Side-chain swaps in a minibinder directed at NrdR

The target was NrdR, a bacterial transcriptional repressor of ribonucleotide reductase genes. Its sequence was: MKCPYCGFEEQKVLDSRPAREGEAIRRRRECVACSRRFTTFEEPERPRLFVVKRDGTREEFSRDKCLNSMLIACRKRGVGVDILRETVERIERDLFQEYEDEVTSQCIGDRVLQQLFAIDSVAYVRFASVYKEFETVGDFKQVIETMVQDPGVGRQALGVGESAL

The starting design was a helical minibinder of 85 residues: QKKKYTPKDILELLFSAIPSPVYKKNGSDKVLEIEDEFDDEIDKVDPKDQLEVFEKFLKKFLKEFGLEDLFDEIVEVAKELLKLV

Folding the sequences together gives this model.
Amino acid sequence: MKCPYCGFEEQKVLDSRPAREGEAIRRRRECVACSRRFTTFEEPERPRLFVVKRDGTREEFSRDKCLNSMLIACRKRGVGVDILRETVERIERDLFQEYEDEVTSQCIGDRVLQQLFAIDSVAYVRFASVYKEFETVGDFKQVIETMVQDPGVGRQALGVGESAL
Amino acid sequence: QKKKYTPKDILELLFSAIPSPVYKKNGSDKVLEIEDEFDDEIDKVDPKDQLEVFEKFLKKFLKEFGLEDLFDEIVEVAKELLKLV
Repeated sequence: MKCPYCGFEEQKVLDSRPAREGEAIRRRRECVACSRRFTTFEEPERPRLFVVKRDGTREEFSRDKCLNSMLIACRKRGVGVDILRETVERIERDLFQEYEDEVTSQCIGDRVLQQLFAIDSVAYVRFASVYKEFETVGDFKQVIETMVQDPGVGRQALGVGESAL
Repeated sequence: QKKKYTPKDILELLFSAIPSPVYKKNGSDKVLEIEDEFDDEIDKVDPKDQLEVFEKFLKKFLKEFGLEDLFDEIVEVAKELLKLV
């Protein structure tokens, strides 16, 4: 590989060890031309997962964007950030197992809603309102009505909203 | 998961939903401020006055963001949801 300092393409490896919980190999390298040292991480190539939005646009799935959406929904609710991080990691892991290249924003939104229903009902309703957007007041009525009448069924009945994802 | 909802719970859920899309787009501290004021006031009144408090703060929110045309429809939805509890 190219030395980041002088561009010479030969180095010696000084040290190699597991990193990132065994998911990568950390290598300490020394350039044979300039003697400067640098660190590299070697990881398996992973296919990127793309989110297909309602309007047909595509963007790469972002763990941070998903987490931020949940944090906004949980504002003032006393839900721990670590709980939300673990939830996003679980959603991400499931998506990578079930999809090769693409997933709809609707699918991600539905999974987030399923998790928020178990975590906090106010956060669930806040996320659903953003997910469905202000297209009709009836959408808000339907979400809350379903929750009140049959909490077990309400976890799935939300229509399409794309702005949160 | 058989949660029993009170009239106050319904109004709080509905008032949490309606401002959230505006907060997402604008990030306005005004949305958070109005939500806080509603949460404080709704706790202080008798159950029979809770709908009036909801209408007061809904009107304040809708006026702040130019959505006054939605007032009557949202209040109608609130009244319909309150019949379920």

The site on NrdR was mostly helical. It combined a hydrophobic surface, including V122, V125, F140, I144, M147 and V148, with basic residues such as R75, K76, R126 and K141. Helices 1 and 4 of the binder covered the hydrophobic surface, while acidic residues of helix 2 faced the target's R75 and K76.

All structures and outcomes described here were computed, and none was confirmed by experiment. Each variant was made from, and compared with, the best design so far, called the baseline.

1. The L13M variant was predicted to engage the target about as strongly as the baseline did. In binder helix 1, L13 lay against the target's S121, V122 and V125. Methionine kept these contacts and also reached the target's I144, and salt bridges appeared elsewhere. The added contacts brought no clear benefit, suggesting that either hydrophobic side chain served this patch, and the swap was not retained.

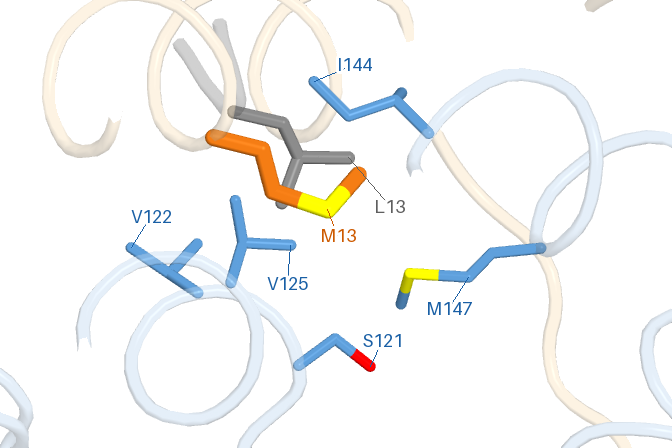
L13M beside target S121, V122, V125, I144 and M147, with the old side chain in gray, the new one in orange and target residues in blue. In every panel, a dashed line is a polar contact in that particular model; the text goes by what most predictions agree on, which may be fewer bonds.

2. Relative to the baseline, Y5R made the design a poorer predicted binder. Y5, in the binder's N-terminal loop, had rested on the target's M147 and V148. The variant could not be placed reliably, so its contacts were unknown, but a charged arginine was probably a poor substitute for an aromatic ring on this nonpolar surface. Tyrosine stayed.

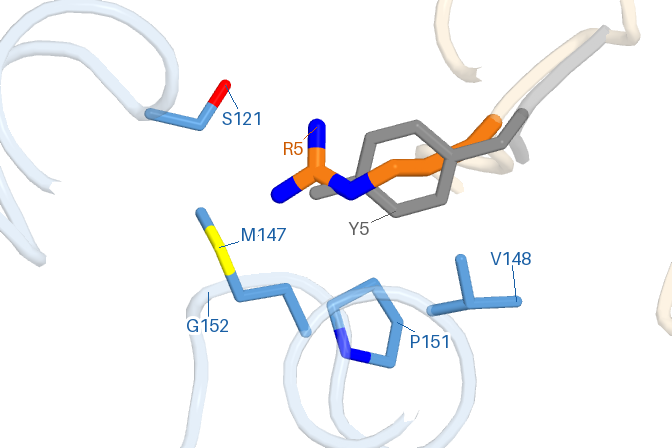
Y5R with target S121, M147, V148, P151 and G152.

3. Predicted affinity for K3S with L13M was essentially unaltered. Binder loop residue K3 had only grazed the target's S121 and P151, and serine similarly grazed V148. The binder's M13 again reached target I144, this time in a shifted pose. The lysine appeared to contribute little, and neither swap was carried forward.

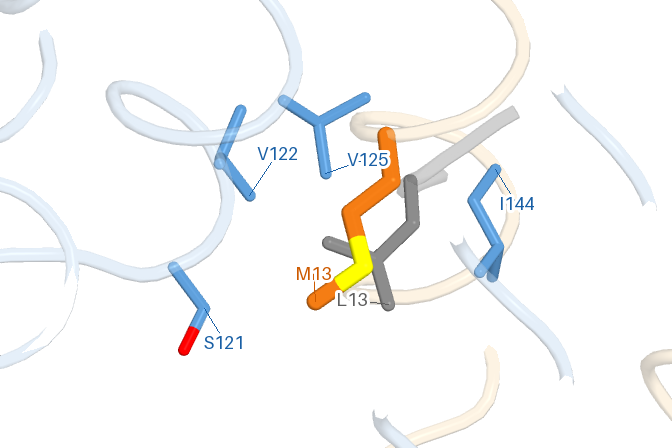
L13M with target S121, V122, V125 and I144.

4. With A17H and S20H, the modelled association deteriorated sharply. Both positions lay in binder helix 1, where A17 sat against the target's V125 and F140, and S20 lightly touched its R75, R126, S129 and V130. No dependable pose emerged. Bulky imidazole rings may have crowded a closely fitting helix face, although the effects of the two swaps could not be separated. Both were discarded.

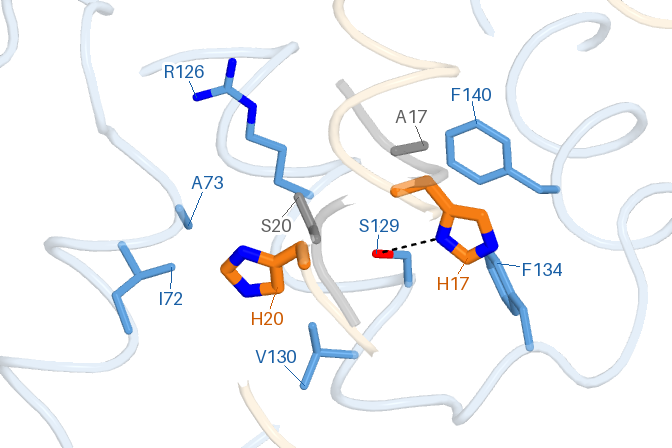
A17H and S20H among target I72, R126, S129, V130, F134 and F140.

5. For the variant carrying Q1S and A17G, the computed strength of binding shrank. The binder's terminal Q1 had no lasting contact with NrdR, whereas glycine at position 17 removed the methyl group that had met the target's V125 and F140. That deletion seemed the likelier cause, but the swaps came together and the resulting pose was uncertain. The baseline stood.

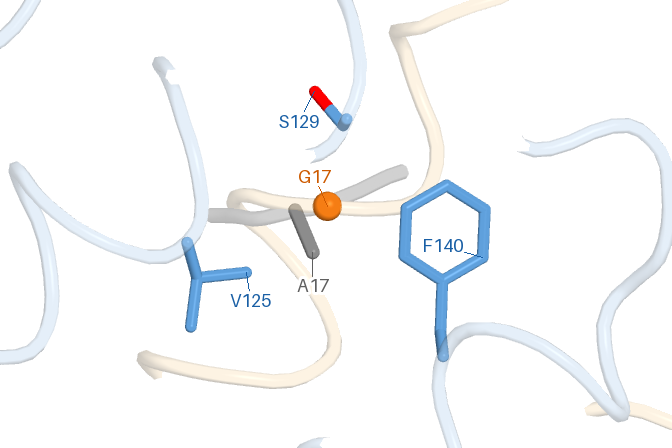
A17G with target V125, S129 and F140.

6. The variant combining A17I and E80R showed a predicted loss of affinity. Isoleucine put a branched side chain where alanine had fitted against the target's V125 and F140. In binder helix 4, E80R replaced the salt-bridge partner of target K141 with a like charge. Crowding, repulsion or both could have been responsible, and there was no trustworthy pose to distinguish them. Neither swap was kept.

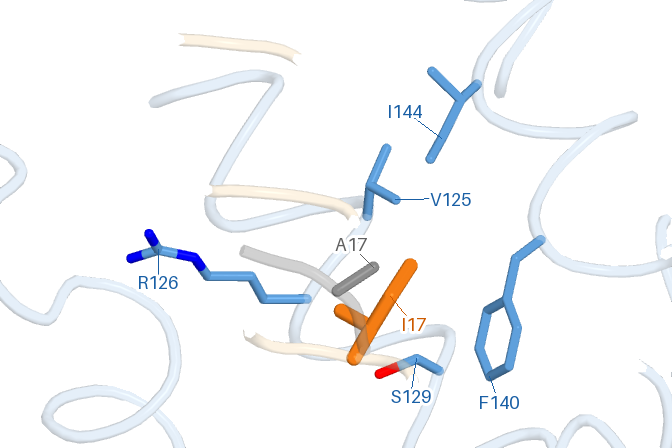
A17I with target V125, R126, S129, F140 and I144.

7. The variant with D36F and L81R was predicted to engage the target far less strongly than the baseline did. D36 in binder helix 2 had formed a salt bridge with target K76, and L81 in helix 4 had nestled against target K141, I144 and E145. The new arrangement was unresolved. Removing a charge pair while introducing a charge at a packed position plausibly harmed both regions, and the pair was dropped.

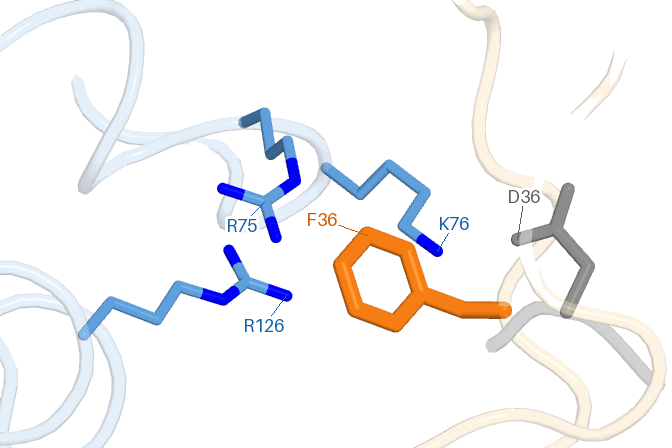
D36F, with the variant laid onto the earlier design's pose, near target R75, K76 and R126.

8. Relative to the baseline, L70E with L84M gave a roughly equivalent predicted binder. Both residues belonged to binder helix 4. Glutamate at position 70 gave up a marginal contact with target V137, while methionine at 84 retained target E145 and Q149 and added V148. These positions seemed tolerant, unless opposing effects had cancelled, and the baseline was unchanged.

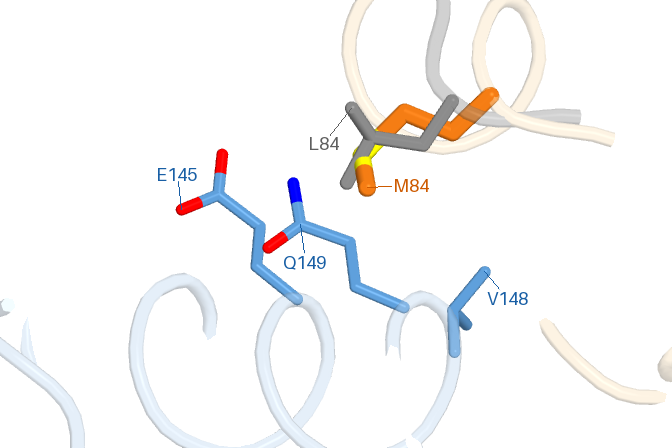
L84M with target E145, V148 and Q149.

9. Predicted affinity for L67K remained about the same. Neither leucine nor lysine at this position in binder helix 4 made a persistent contact with NrdR, which probably explained the indifference to charge. A salt bridge appeared between binder D36 and target R75 without evident benefit. The swap was not adopted.

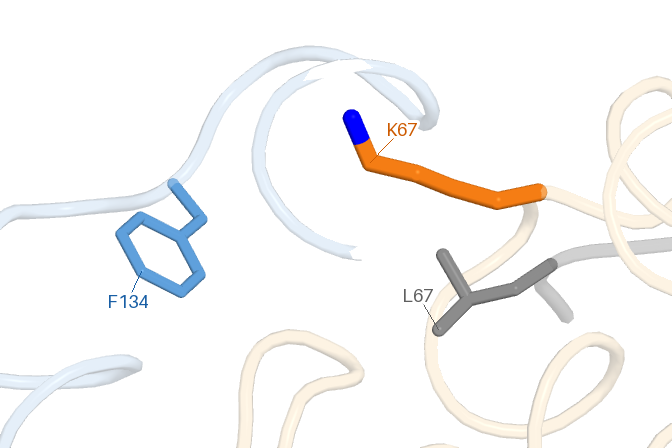
L67K with target F134.

10. With S16G, the modelled association improved greatly. S16 in binder helix 1 had only brushed the target's V122 and R126, and glycine brushed these and V125. The larger changes lay elsewhere: binder L13 reached target M147, binder S20 formed a hydrogen bond to target R75, and binder E35 gained a salt bridge with target R126. Although glycine usually costs helix stability, removing the serine side chain may have let the helix settle closer and given the target's R126 room to pair. This variant became the baseline.

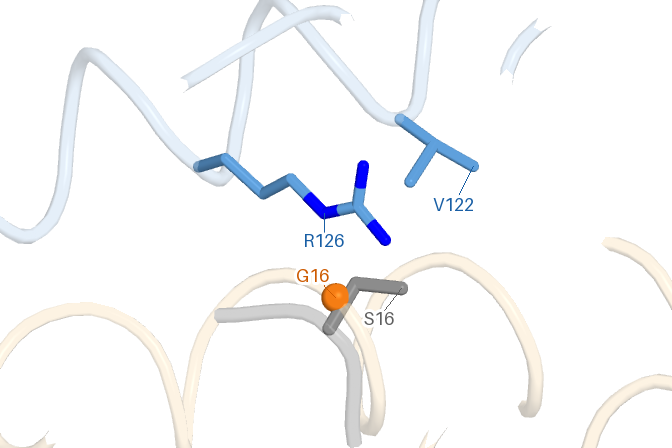
S16G with target V122 and R126.

11. For the variant adding L13M and K24H, the computed strength of binding grew. In binder helix 1, methionine touched the same target residues that leucine now did (S121, V122, V125, I144 and M147), and histidine, like lysine, lay on target V130. Binder K2 gained a contact with target P151. The flexible methionine or the largely uncharged histidine ring may have fitted its nonpolar partners better. L13M had been neutral earlier, but neither swap was tested alone alongside G16, so neither could be credited. Both joined S16G in the new baseline.

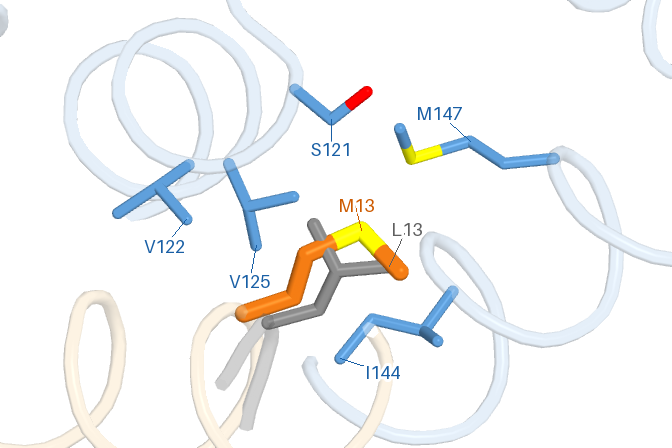
L13M with target S121, V122, V125, I144 and M147.

12. Relative to this baseline, P21A with L82I made a poorer predicted binder. P21 in binder helix 1 had contacted the target's S129 and F140, and alanine kept only F140. Position 82 in helix 4 had no stable target contact in either form. Despite new salt bridges, binder S20 lost its hydrogen bond to target R75, and binder Y23 left target I72. The proline ring may have helped to seat the helix, though its role was not isolated. Both swaps were set aside.

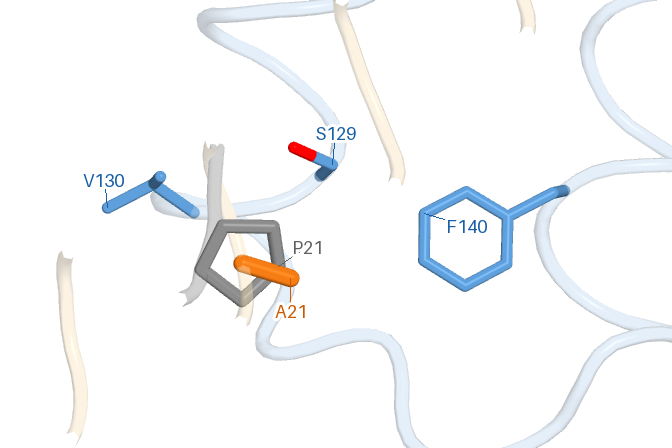
P21A with target S129, V130 and F140.

13. Predicted affinity for E35D was severely compromised. E35 in binder helix 2 had bridged to both R75 and R126 of the target, whereas aspartate reached only R75. Binder S20 also lost its hydrogen bond to the first arginine and its packing against the second. Because the swap preserved charge and removed just one methylene group, reach appeared to be essential here. Glutamate was retained.

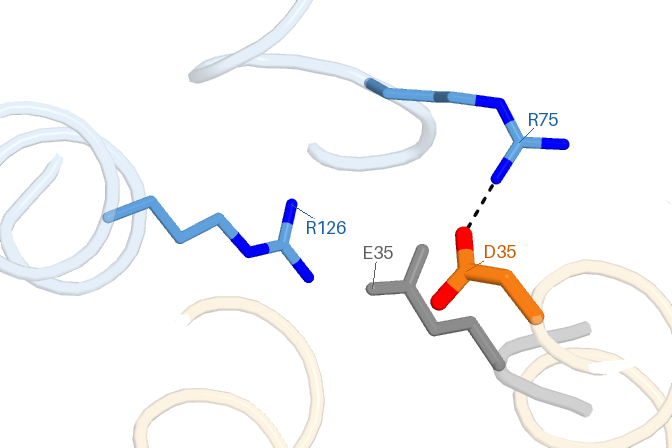
E35D with target R75 and R126.

14. With E12M and D46K, the modelled association deteriorated markedly. Position 12 in binder helix 1 skimmed the target's R77 and V122 both before and after, and loop position 46 made no steady contact. Binder E35 lost its bridge to target R126, and binder S20 its bond to target R75, although other bridges formed. Both swaps made the binder less negative, which may have suited the basic part of the site poorly. Neither was carried forward.

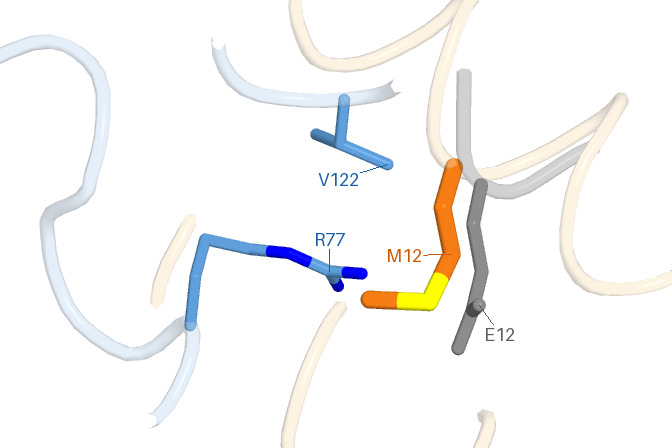
E12M with target R77 and V122.

15. For the A17G variant, the computed strength of binding fell steeply. Glycine preserved the backbone hydrogen bond to target S129 but lost alanine's packing against target V125 and F140, and binder P21 also came away from F140. Made alone, this swap suggested that the methyl group filled a small hydrophobic space. Glycine thus had opposite effects at adjacent positions of helix 1, and A17 stayed.

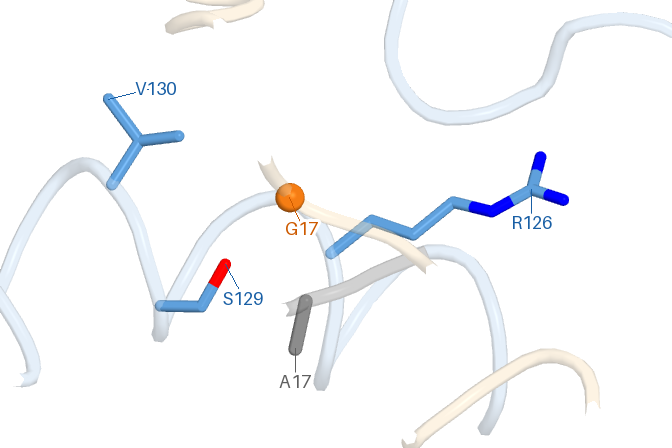
A17G, with the old binder laid onto the new pose, near target R126, S129 and V130.

16. The variant carrying E12M alone showed a large predicted loss of affinity. Its slight contacts with target R77 and V122 persisted, so the local packing did not explain the result. Elsewhere, some salt bridges formed, but binder D36 lost its bridge to target K76 and binder S20 its bond to target R75. The glutamate may have supplied longer-range attraction to this basic region. A large loss evidently did not require D46K, and E12 was kept.

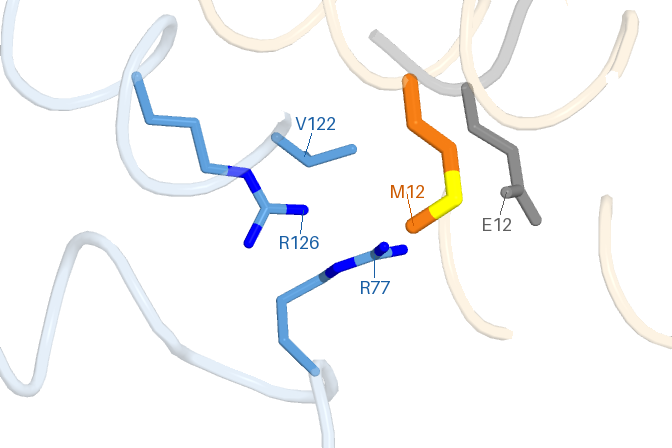
E12M with target R77, V122 and R126.

17. The variant with I10L and A17L was predicted to engage the target much less strongly than the baseline did. In binder helix 1, position 10 remained in faint contact with target I144 and V148. Leucine at 17 added target F134 and I144 to alanine's partners but lost the backbone hydrogen bond to S129. Binder Y5 also left target M147, and binder S20 no longer bonded to target R75. The larger residue may have wedged the helix out of position, although I10L could have contributed. Both swaps were rejected.

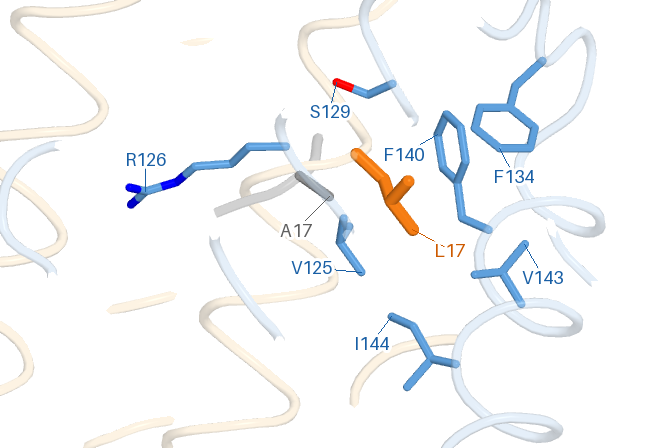
A17L with target V125, R126, S129, F134, F140, V143 and I144.

18. Relative to the baseline, A17L with D36G made a far poorer predicted binder. Leucine again enlarged the residue facing target V125 and F140, while glycine removed the side chain that had leaned on target K76 and paired with its charge. No reliable pose was obtained, so crowding, the missing salt bridge and a more flexible helix 2 all remained possible causes. The baseline was retained.

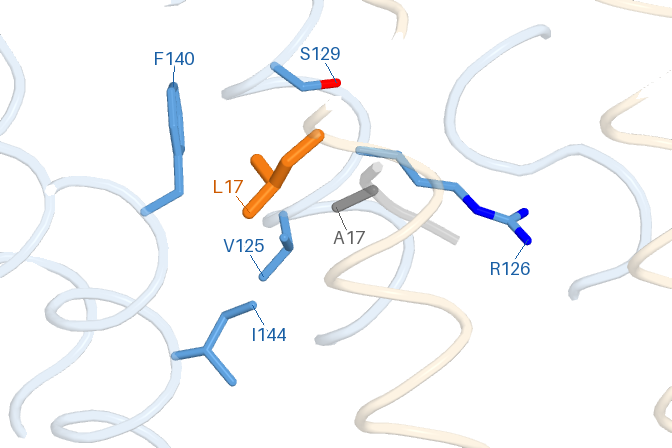
A17L with target V125, R126, S129, F140 and I144.

The best design overall was variant 11, which carried L13M, S16G and K24H. Its interface was modelled with confidence, and it was predicted to bind far better than the starting design. Its sequence was: QKKKYTPKDILEMLFGAIPSPVYHKNGSDKVLEIEDEFDDEIDKVDPKDQLEVFEKFLKKFLKEFGLEDLFDEIVEVAKELLKLV

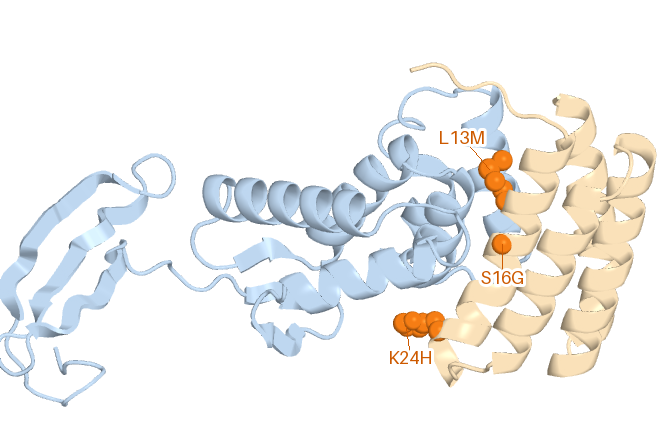
The final complex, with the target in pale blue, the binder in pale orange and the side chains that differ from the start as orange spheres.

Taken together, the predictions favored a binder whose helix 1 fitted closely against the hydrophobic surface of NrdR. This meant glycine at binder position 16 and alanine at 17, supported by methionine or leucine at 13. The best design also had proline at 21, histidine at 24 and serine at 20, whose hydrogen bond to target R75 was missing from every later variant that could be placed. On either side, binder Y5 covered target M147 and V148, and the nonpolar V77, L81 and L84 of helix 4 lay along the target from V137 to V148, with binder E80 paired to target K141.

Toward the basic part of the site, the predictions favored acidic binder residues: a glutamate at 35 long enough to reach both target R75 and R126, a glutamate at 12 and, on evidence from paired swaps only, an aspartate at 36. They argued against removing the methyl group at 17, shortening E35, neutralizing E12 or placing arginine at 5. Less directly, they also argued against bulk at 17 or 20 and positive charge at 80 or 81. Extra contacts alone were a poor guide, since several variants gained salt bridges while losing predicted affinity.